The starting design was a 65-residue minibinder against the Drosophila melanogaster protein THEM6, and it lay against the target with two helices and the loop between them. All structures and outcomes described here came from computational prediction, and none was measured in an experiment.

Target sequence: FIRCVFTVFAGRLFQRKRKVTDTTTIYGLCTSQDVDIFIRHMNNARYLRELDFARFHFYALTGLYERIRDRRGGAVQGASSVRYRRTIPIFHPYKIQTKLIWWDDKAIYLEQQFITLSDGFVRAVAMSKQNITNCNVLEVLKTYPETAQRPEKPEELKLWLDAIELSSQKLRKDK

Starting binder sequence: GKEEKIEEILKQMADYESDHFADLGAFLEANEENFDDAAPAQVEKMLLEFHRYMMGKMKELKKYQ

The binder's second helix supplied most of the interface, running from target Tyr27 and Leu117 across Pro93 to His92 and Phe91. Its first helix reached target Phe9, Leu29 and Phe91, while its loop lay beside target Leu13, Phe14 and Gln15. All substitutions below were made in the binder.

## Step 1: p.Glu32Leu/p.Val43Asn/p.Glu44Ser

In the starting design, loop residue Glu32 touched target Phe14. On the second helix, Val43 met target Tyr27, and Glu44 hydrogen-bonded to that tyrosine while touching target Leu117. With all three substituted, binding was expected to decrease sharply relative to the start.

The variant could not be placed reliably on the target and was dropped. A polar Asn43 and a shorter Ser44 may both have suited Tyr27 poorly, but their effects were not separated.

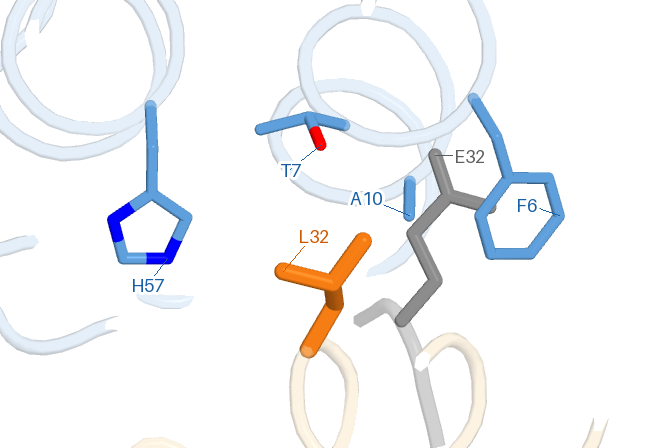
The p.Glu32Leu site near target Phe6, Thr7, Ala10 and His57, with the old binder laid onto the new pose, the old side chain in gray, the new in orange and target residues in blue. Each close-up shows one of several predicted models, with close polar atoms joined by dashes; the discussion ignores those that don't recur across predictions.

## Step 2: p.Pro40Glu

Pro40, early in the second helix, only grazed target Tyr27. The predicted consequence of p.Pro40Glu was strengthened binding, and the variant became the running best.

Glu40 formed a salt bridge with target Arg12 and lay against Tyr27 with a hydrogen bond, although binder Val43 loosened its contact with that ring. The gain probably arose because a flexible carboxylate can engage arginine and a tyrosine hydroxyl, as proline cannot.

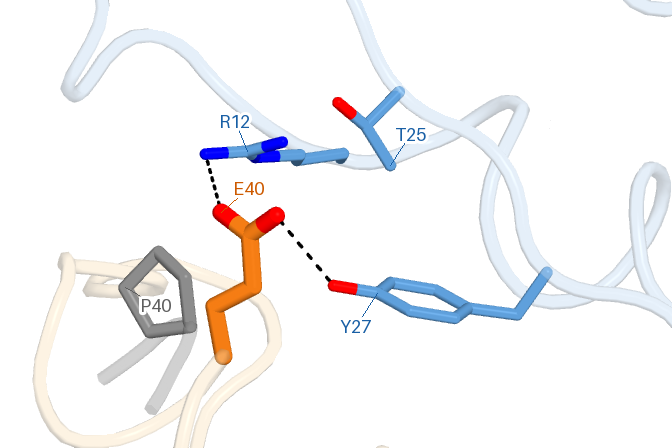
The p.Pro40Glu substitution with target Arg12, Thr25 and Tyr27.

## Step 3: p.Leu47Phe/p.His51Tyr/p.Lys59Glu

Midway along the second helix, Leu47 sat among target Tyr27, Pro93 and Leu117. His51 hydrogen-bonded to the backbone of target Phe91 and touched His92, Pro93 and Ser118, whereas binder Lys59 had no lasting partner. Following these substitutions, the binder was predicted to bind far less tightly.

No dependable pose emerged, and the set was discarded. Larger rings at 47 and 51 may have crowded a close-fitting patch, though the charge reversal at 59 could also have contributed.

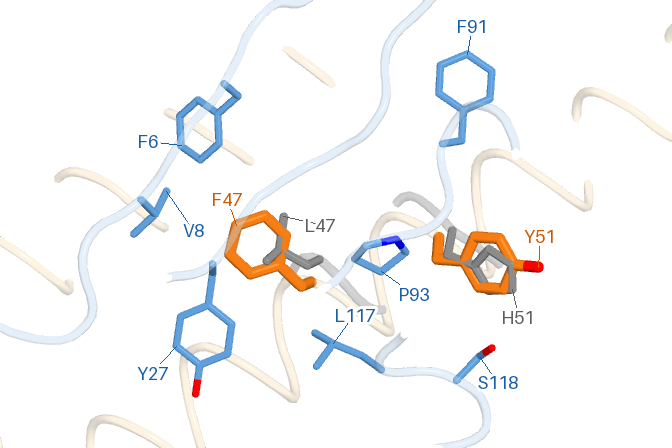
The p.Leu47Phe/p.His51Tyr substitutions with target residues including Tyr27, Phe91, Pro93 and Leu117.

## Step 4: p.His20Phe/p.Ala30Glu/p.Glu32Ala

His20 and Ala30, on the first helix, had no consistent contact with the target, and Glu32 now only brushed target Gly11. Once this variant was considered, binding was expected to increase relative to the running best, and all three substitutions were carried forward.

Phe20 lightly touched target Leu29, Ala32 skimmed target Gly11 and Phe14, and Glu30 found no regular partner. A more hydrophobic rim near Leu29 may have helped, but such faint contacts could not assign the credit.

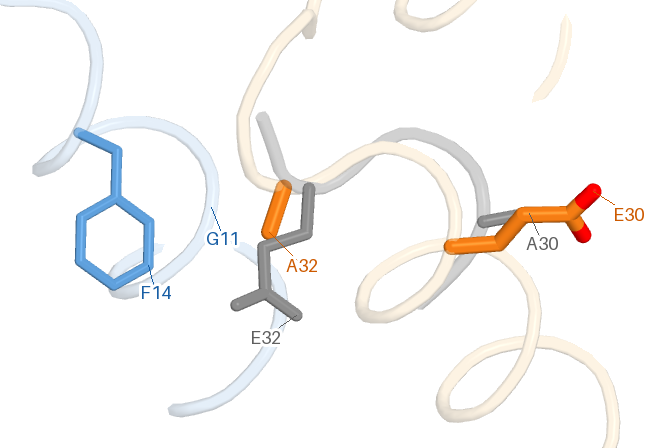
The p.Ala30Glu/p.Glu32Ala substitutions with target Gly11 and Phe14.

## Step 5: p.Met13Leu

Met13, on the first helix, rested against target Phe91. The modelled consequence of p.Met13Leu was weakened binding, so methionine was retained.

Leu13 scarcely reached the ring, and binder His51 lost its contact with target Ser118. New contacts elsewhere, with target Ile2 and Leu13, apparently did not compensate. Methionine's longer, unbranched chain probably spanned the distance to Phe91 more easily.

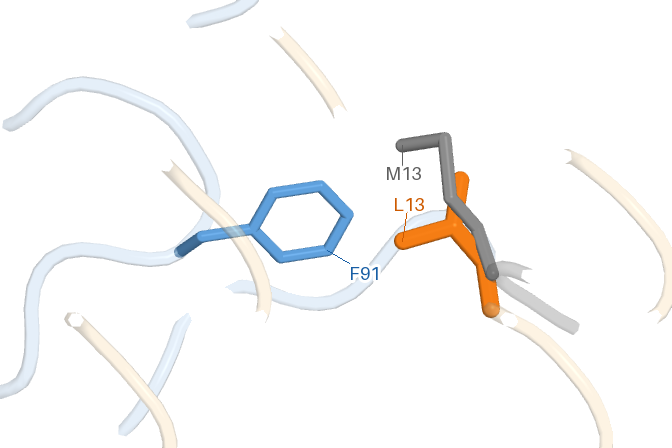
The p.Met13Leu substitution with target Phe91.

## Step 6: p.Asn34Leu

Asn34 lay in the loop without a stable partner on the target. Following p.Asn34Leu, the binder was predicted to bind about as tightly as the running best, which stayed in place.

Leu34 made only glancing contact with target Phe14, probably burying too little surface to matter. Hydrogen bonds also appeared from the binder's Ala14 backbone and Glu17 to target Gln33, without evident benefit.

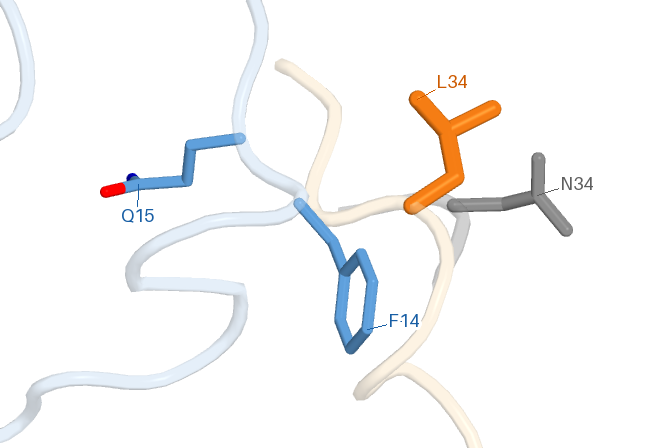
The p.Asn34Leu substitution with target Phe14 and Gln15.

## Step 7: p.Phe35Leu/p.Val43Leu/p.Glu44Phe

Loop residue Phe35 leaned on target Gln15, Val43 just reached target Tyr27, and Glu44 hydrogen-bonded to the same tyrosine. For the combined variant, binding was expected to fall far below that of the running best, and the set was rejected.

Leu35 contacted target Leu13, Phe14 and Gln15, and Leu43 met target Phe14 and Tyr27. Phe44 lay against target Leu117 but offered no hydrogen bond to Tyr27. Losing that bond may have outweighed the added nonpolar contact, although position 44 was not tested alone.

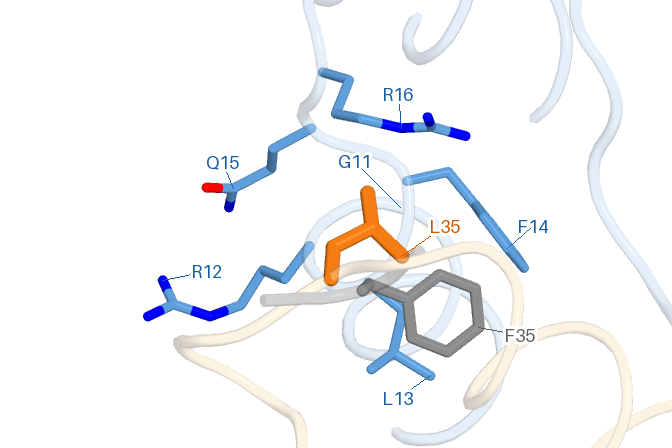
The p.Phe35Leu substitution beside the target segment from Gly11 to Arg16.

## Step 8: p.Phe50Trp

Phe50, on the second helix, bridged target Leu29 and Phe91. The computed consequence of p.Phe50Trp was weakened binding, and phenylalanine stayed.

Trp50 kept both partners and added target Thr31 and Pro93, so its contacts did not explain the decline. The larger indole may have fitted only by disturbing its surroundings, since binder Phe21 exchanged target Thr31 for Phe1.

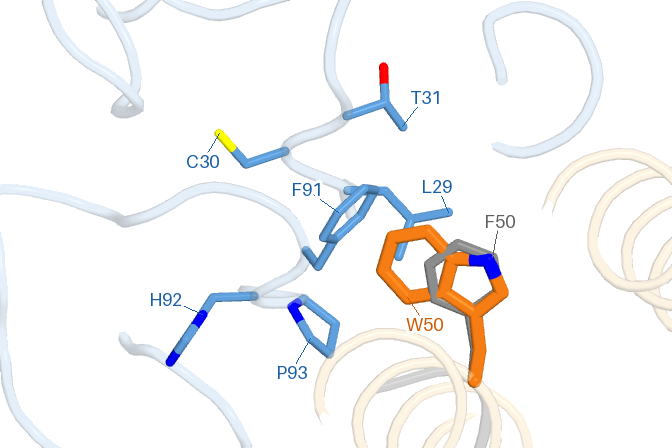
The p.Phe50Trp substitution with target residues including Leu29, Thr31, Phe91 and Pro93.

## Step 9: p.Glu33Asp

Glu33, in the loop, did not engage the target persistently. Following p.Glu33Asp, the binder was predicted to hold the target about as tightly as before, and the substitution was not adopted.

Asp33 brushed target Phe14. Shortening a largely free side chain while keeping its charge probably changed little that the interface depended on.

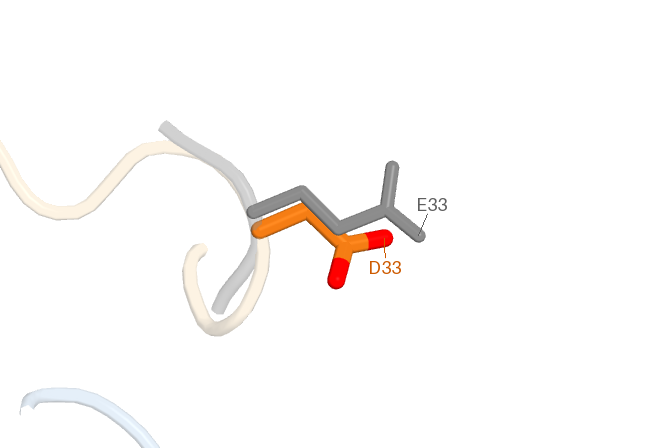
The p.Glu33Asp substitution, with no target residue near enough to be drawn.

## Step 10: p.Val43Leu

Val43, in marginal contact with target Tyr27, was now substituted alone. With p.Val43Leu, binding was expected to increase slightly, and the variant became the running best.

Leu43 settled against the tyrosine, plausibly because leucine reaches farther than valine and also suits a helix better. This suggested that the loss in step 7 came from the other substitutions or from their combination with this one.

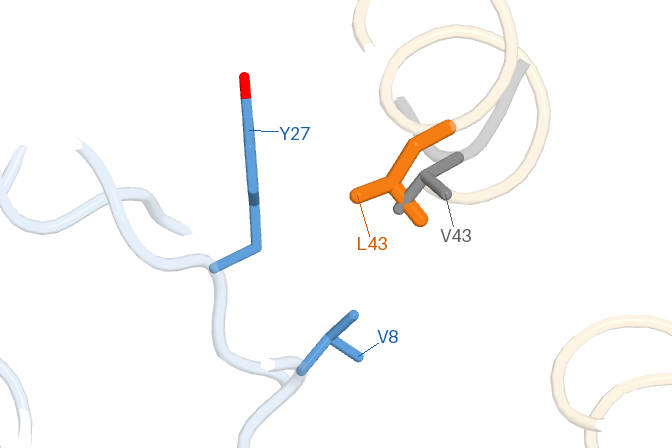
The p.Val43Leu substitution with target Val8 and Tyr27.

## Step 11: p.Met54Leu

Met54, on the second helix, lay against target Phe91. The predicted consequence of p.Met54Leu was weakened binding, and the running best was kept.

Leu54 still met Phe91, but the pose shifted. The first helix gained contacts with target Phe1 and Ile2, while binder Glu44 and Leu48 lost target Leu117 and Ser118, respectively. A branched side chain may have accommodated the ring only at a cost farther along the helix.

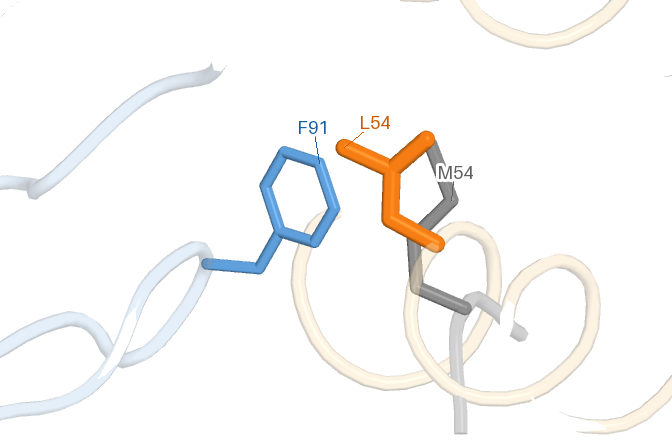
The p.Met54Leu substitution with target Phe91.

## Step 12: p.Phe21Leu/p.Ala32Glu/p.Met58Leu

Phe21 on the first helix touched target Leu29, and Met58 on the second touched target Phe91. Ala32 met target Phe14 and made a backbone hydrogen bond to Gln15. Following these substitutions, the binder was modelled as binding about as tightly as the running best, and none was kept.

Leu21 contacted target Phe6, and Leu58 stayed on Phe91. The Glu32 backbone hydrogen-bonded to target Arg12, which also formed a salt bridge with binder Glu33. Gains and losses may have cancelled, or each may have been small.

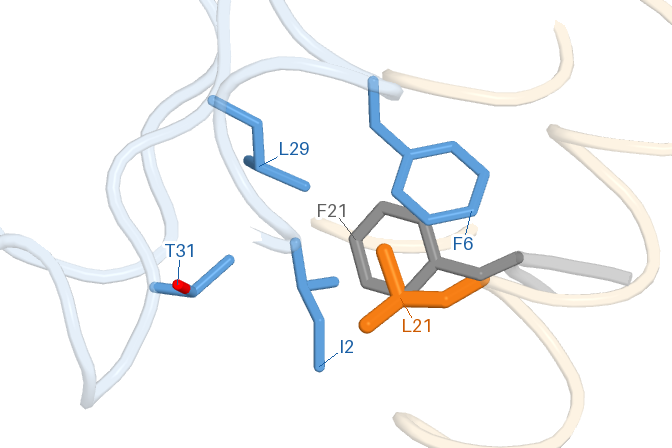
The p.Phe21Leu substitution with target Ile2, Phe6, Leu29 and Thr31.

## Step 13: p.Phe20His

This substitution restored the original histidine where Phe20 grazed target Leu29. Once the reversion was considered, binding was expected to decrease relative to the running best, so Phe20 remained.

His20 made no sustained contact with the target. By isolating this position, the step supported a contribution from Phe20 to the gain in step 4, perhaps through nonpolar cover near Leu29 or better packing within the binder.

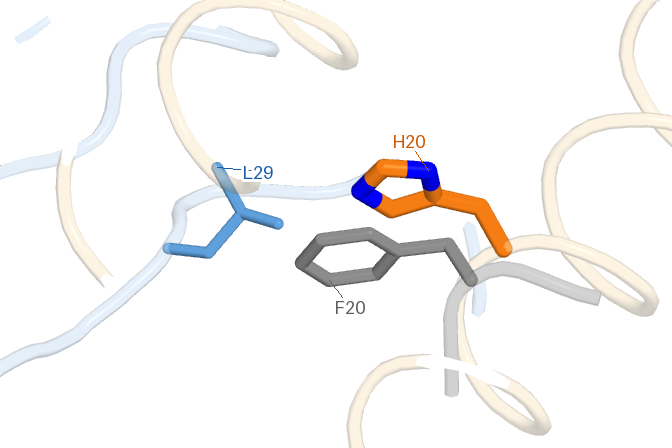
The p.Phe20His substitution with target Leu29.

## Step 14: p.Leu24Phe

Leu24, on the first helix, had touched target Phe9 at the start but had no regular partner in the running best. The computed consequence of p.Leu24Phe was roughly preserved binding, and leucine was retained.

Phe24 reached target Phe6, while binder Phe21 left target Leu29 for Ile2. The helix seemed to trade contacts without a net gain.

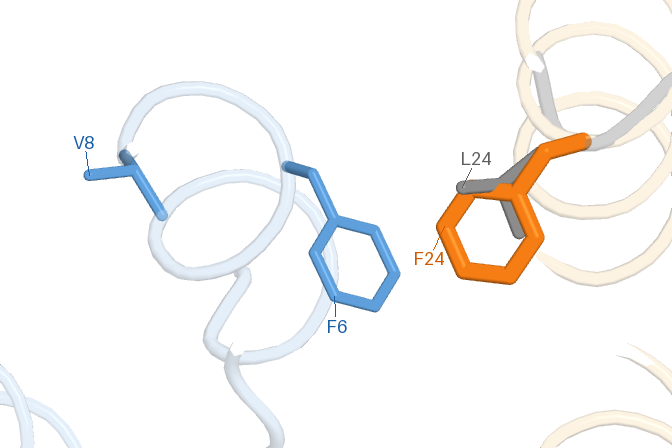
The p.Leu24Phe substitution with target Phe6 and Val8.

## Step 15: p.Leu47Val

Leu47 occupied the space between target Tyr27, Pro93 and Leu117. Following p.Leu47Val, the binder was predicted to bind less tightly, and the substitution was rejected.

Val47 reached only Pro93, and binder Glu44 also lost Leu117. Valine probably underfilled this hydrophobic site. Phenylalanine may have overfilled it in step 3, although other substitutions confounded that comparison.

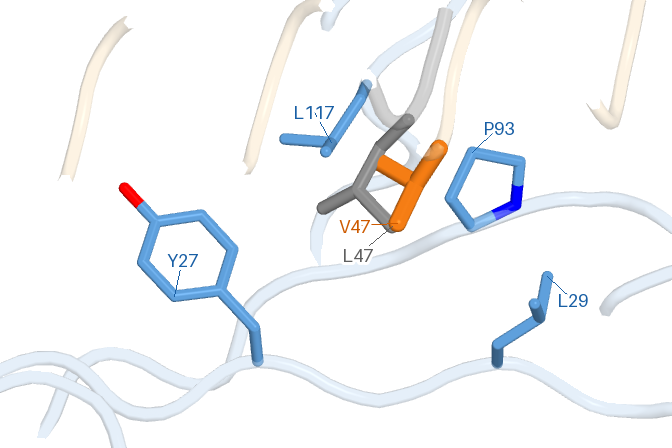
The p.Leu47Val substitution with target Tyr27, Leu29, Pro93 and Leu117.

## The resulting design and the target's preferences

The overall best was the design from step 10, carrying p.His20Phe/p.Ala30Glu/p.Glu32Ala/p.Pro40Glu/p.Val43Leu. Its predicted binding was far better than that of the start, and its interface was modelled with moderate confidence.

Final binder sequence: GKEEKIEEILKQMADYESDFFADLGAFLEENAENFDDAAEAQLEKMLLEFHRYMMGKMKELKKYQ

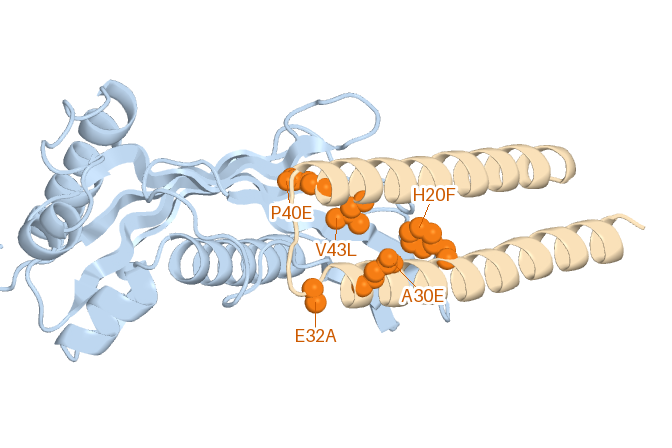
The final complex, with the target in pale blue, the binder in pale orange and the side chains that differ from the start as orange spheres.

The predictions favored a binder whose second helix covered the surface between target Tyr27 and Phe91. Around Tyr27, they preferred glutamate at binder position 40 for hydrogen bonding, leucine at 47 for hydrophobic fit and, slightly, leucine at 43 for reach. Binder Glu44 and His51 supplied further hydrogen bonds and appeared worth preserving, although they were replaced only in combinations. Around target Phe91, the predictions favored flexible methionines at binder positions 13 and 54 and phenylalanine at 50, with another phenylalanine at 20 near target Leu29.

The changes to avoid, by the same predictions, were leucine at 13 or 54, histidine at 20, valine at 47 and tryptophan at 50, while extra peripheral contacts from 24, 33 or 34 brought no clear benefit. The favored interface paired closely sized hydrophobic side chains with polar partners for target Tyr27 and the Phe91 backbone.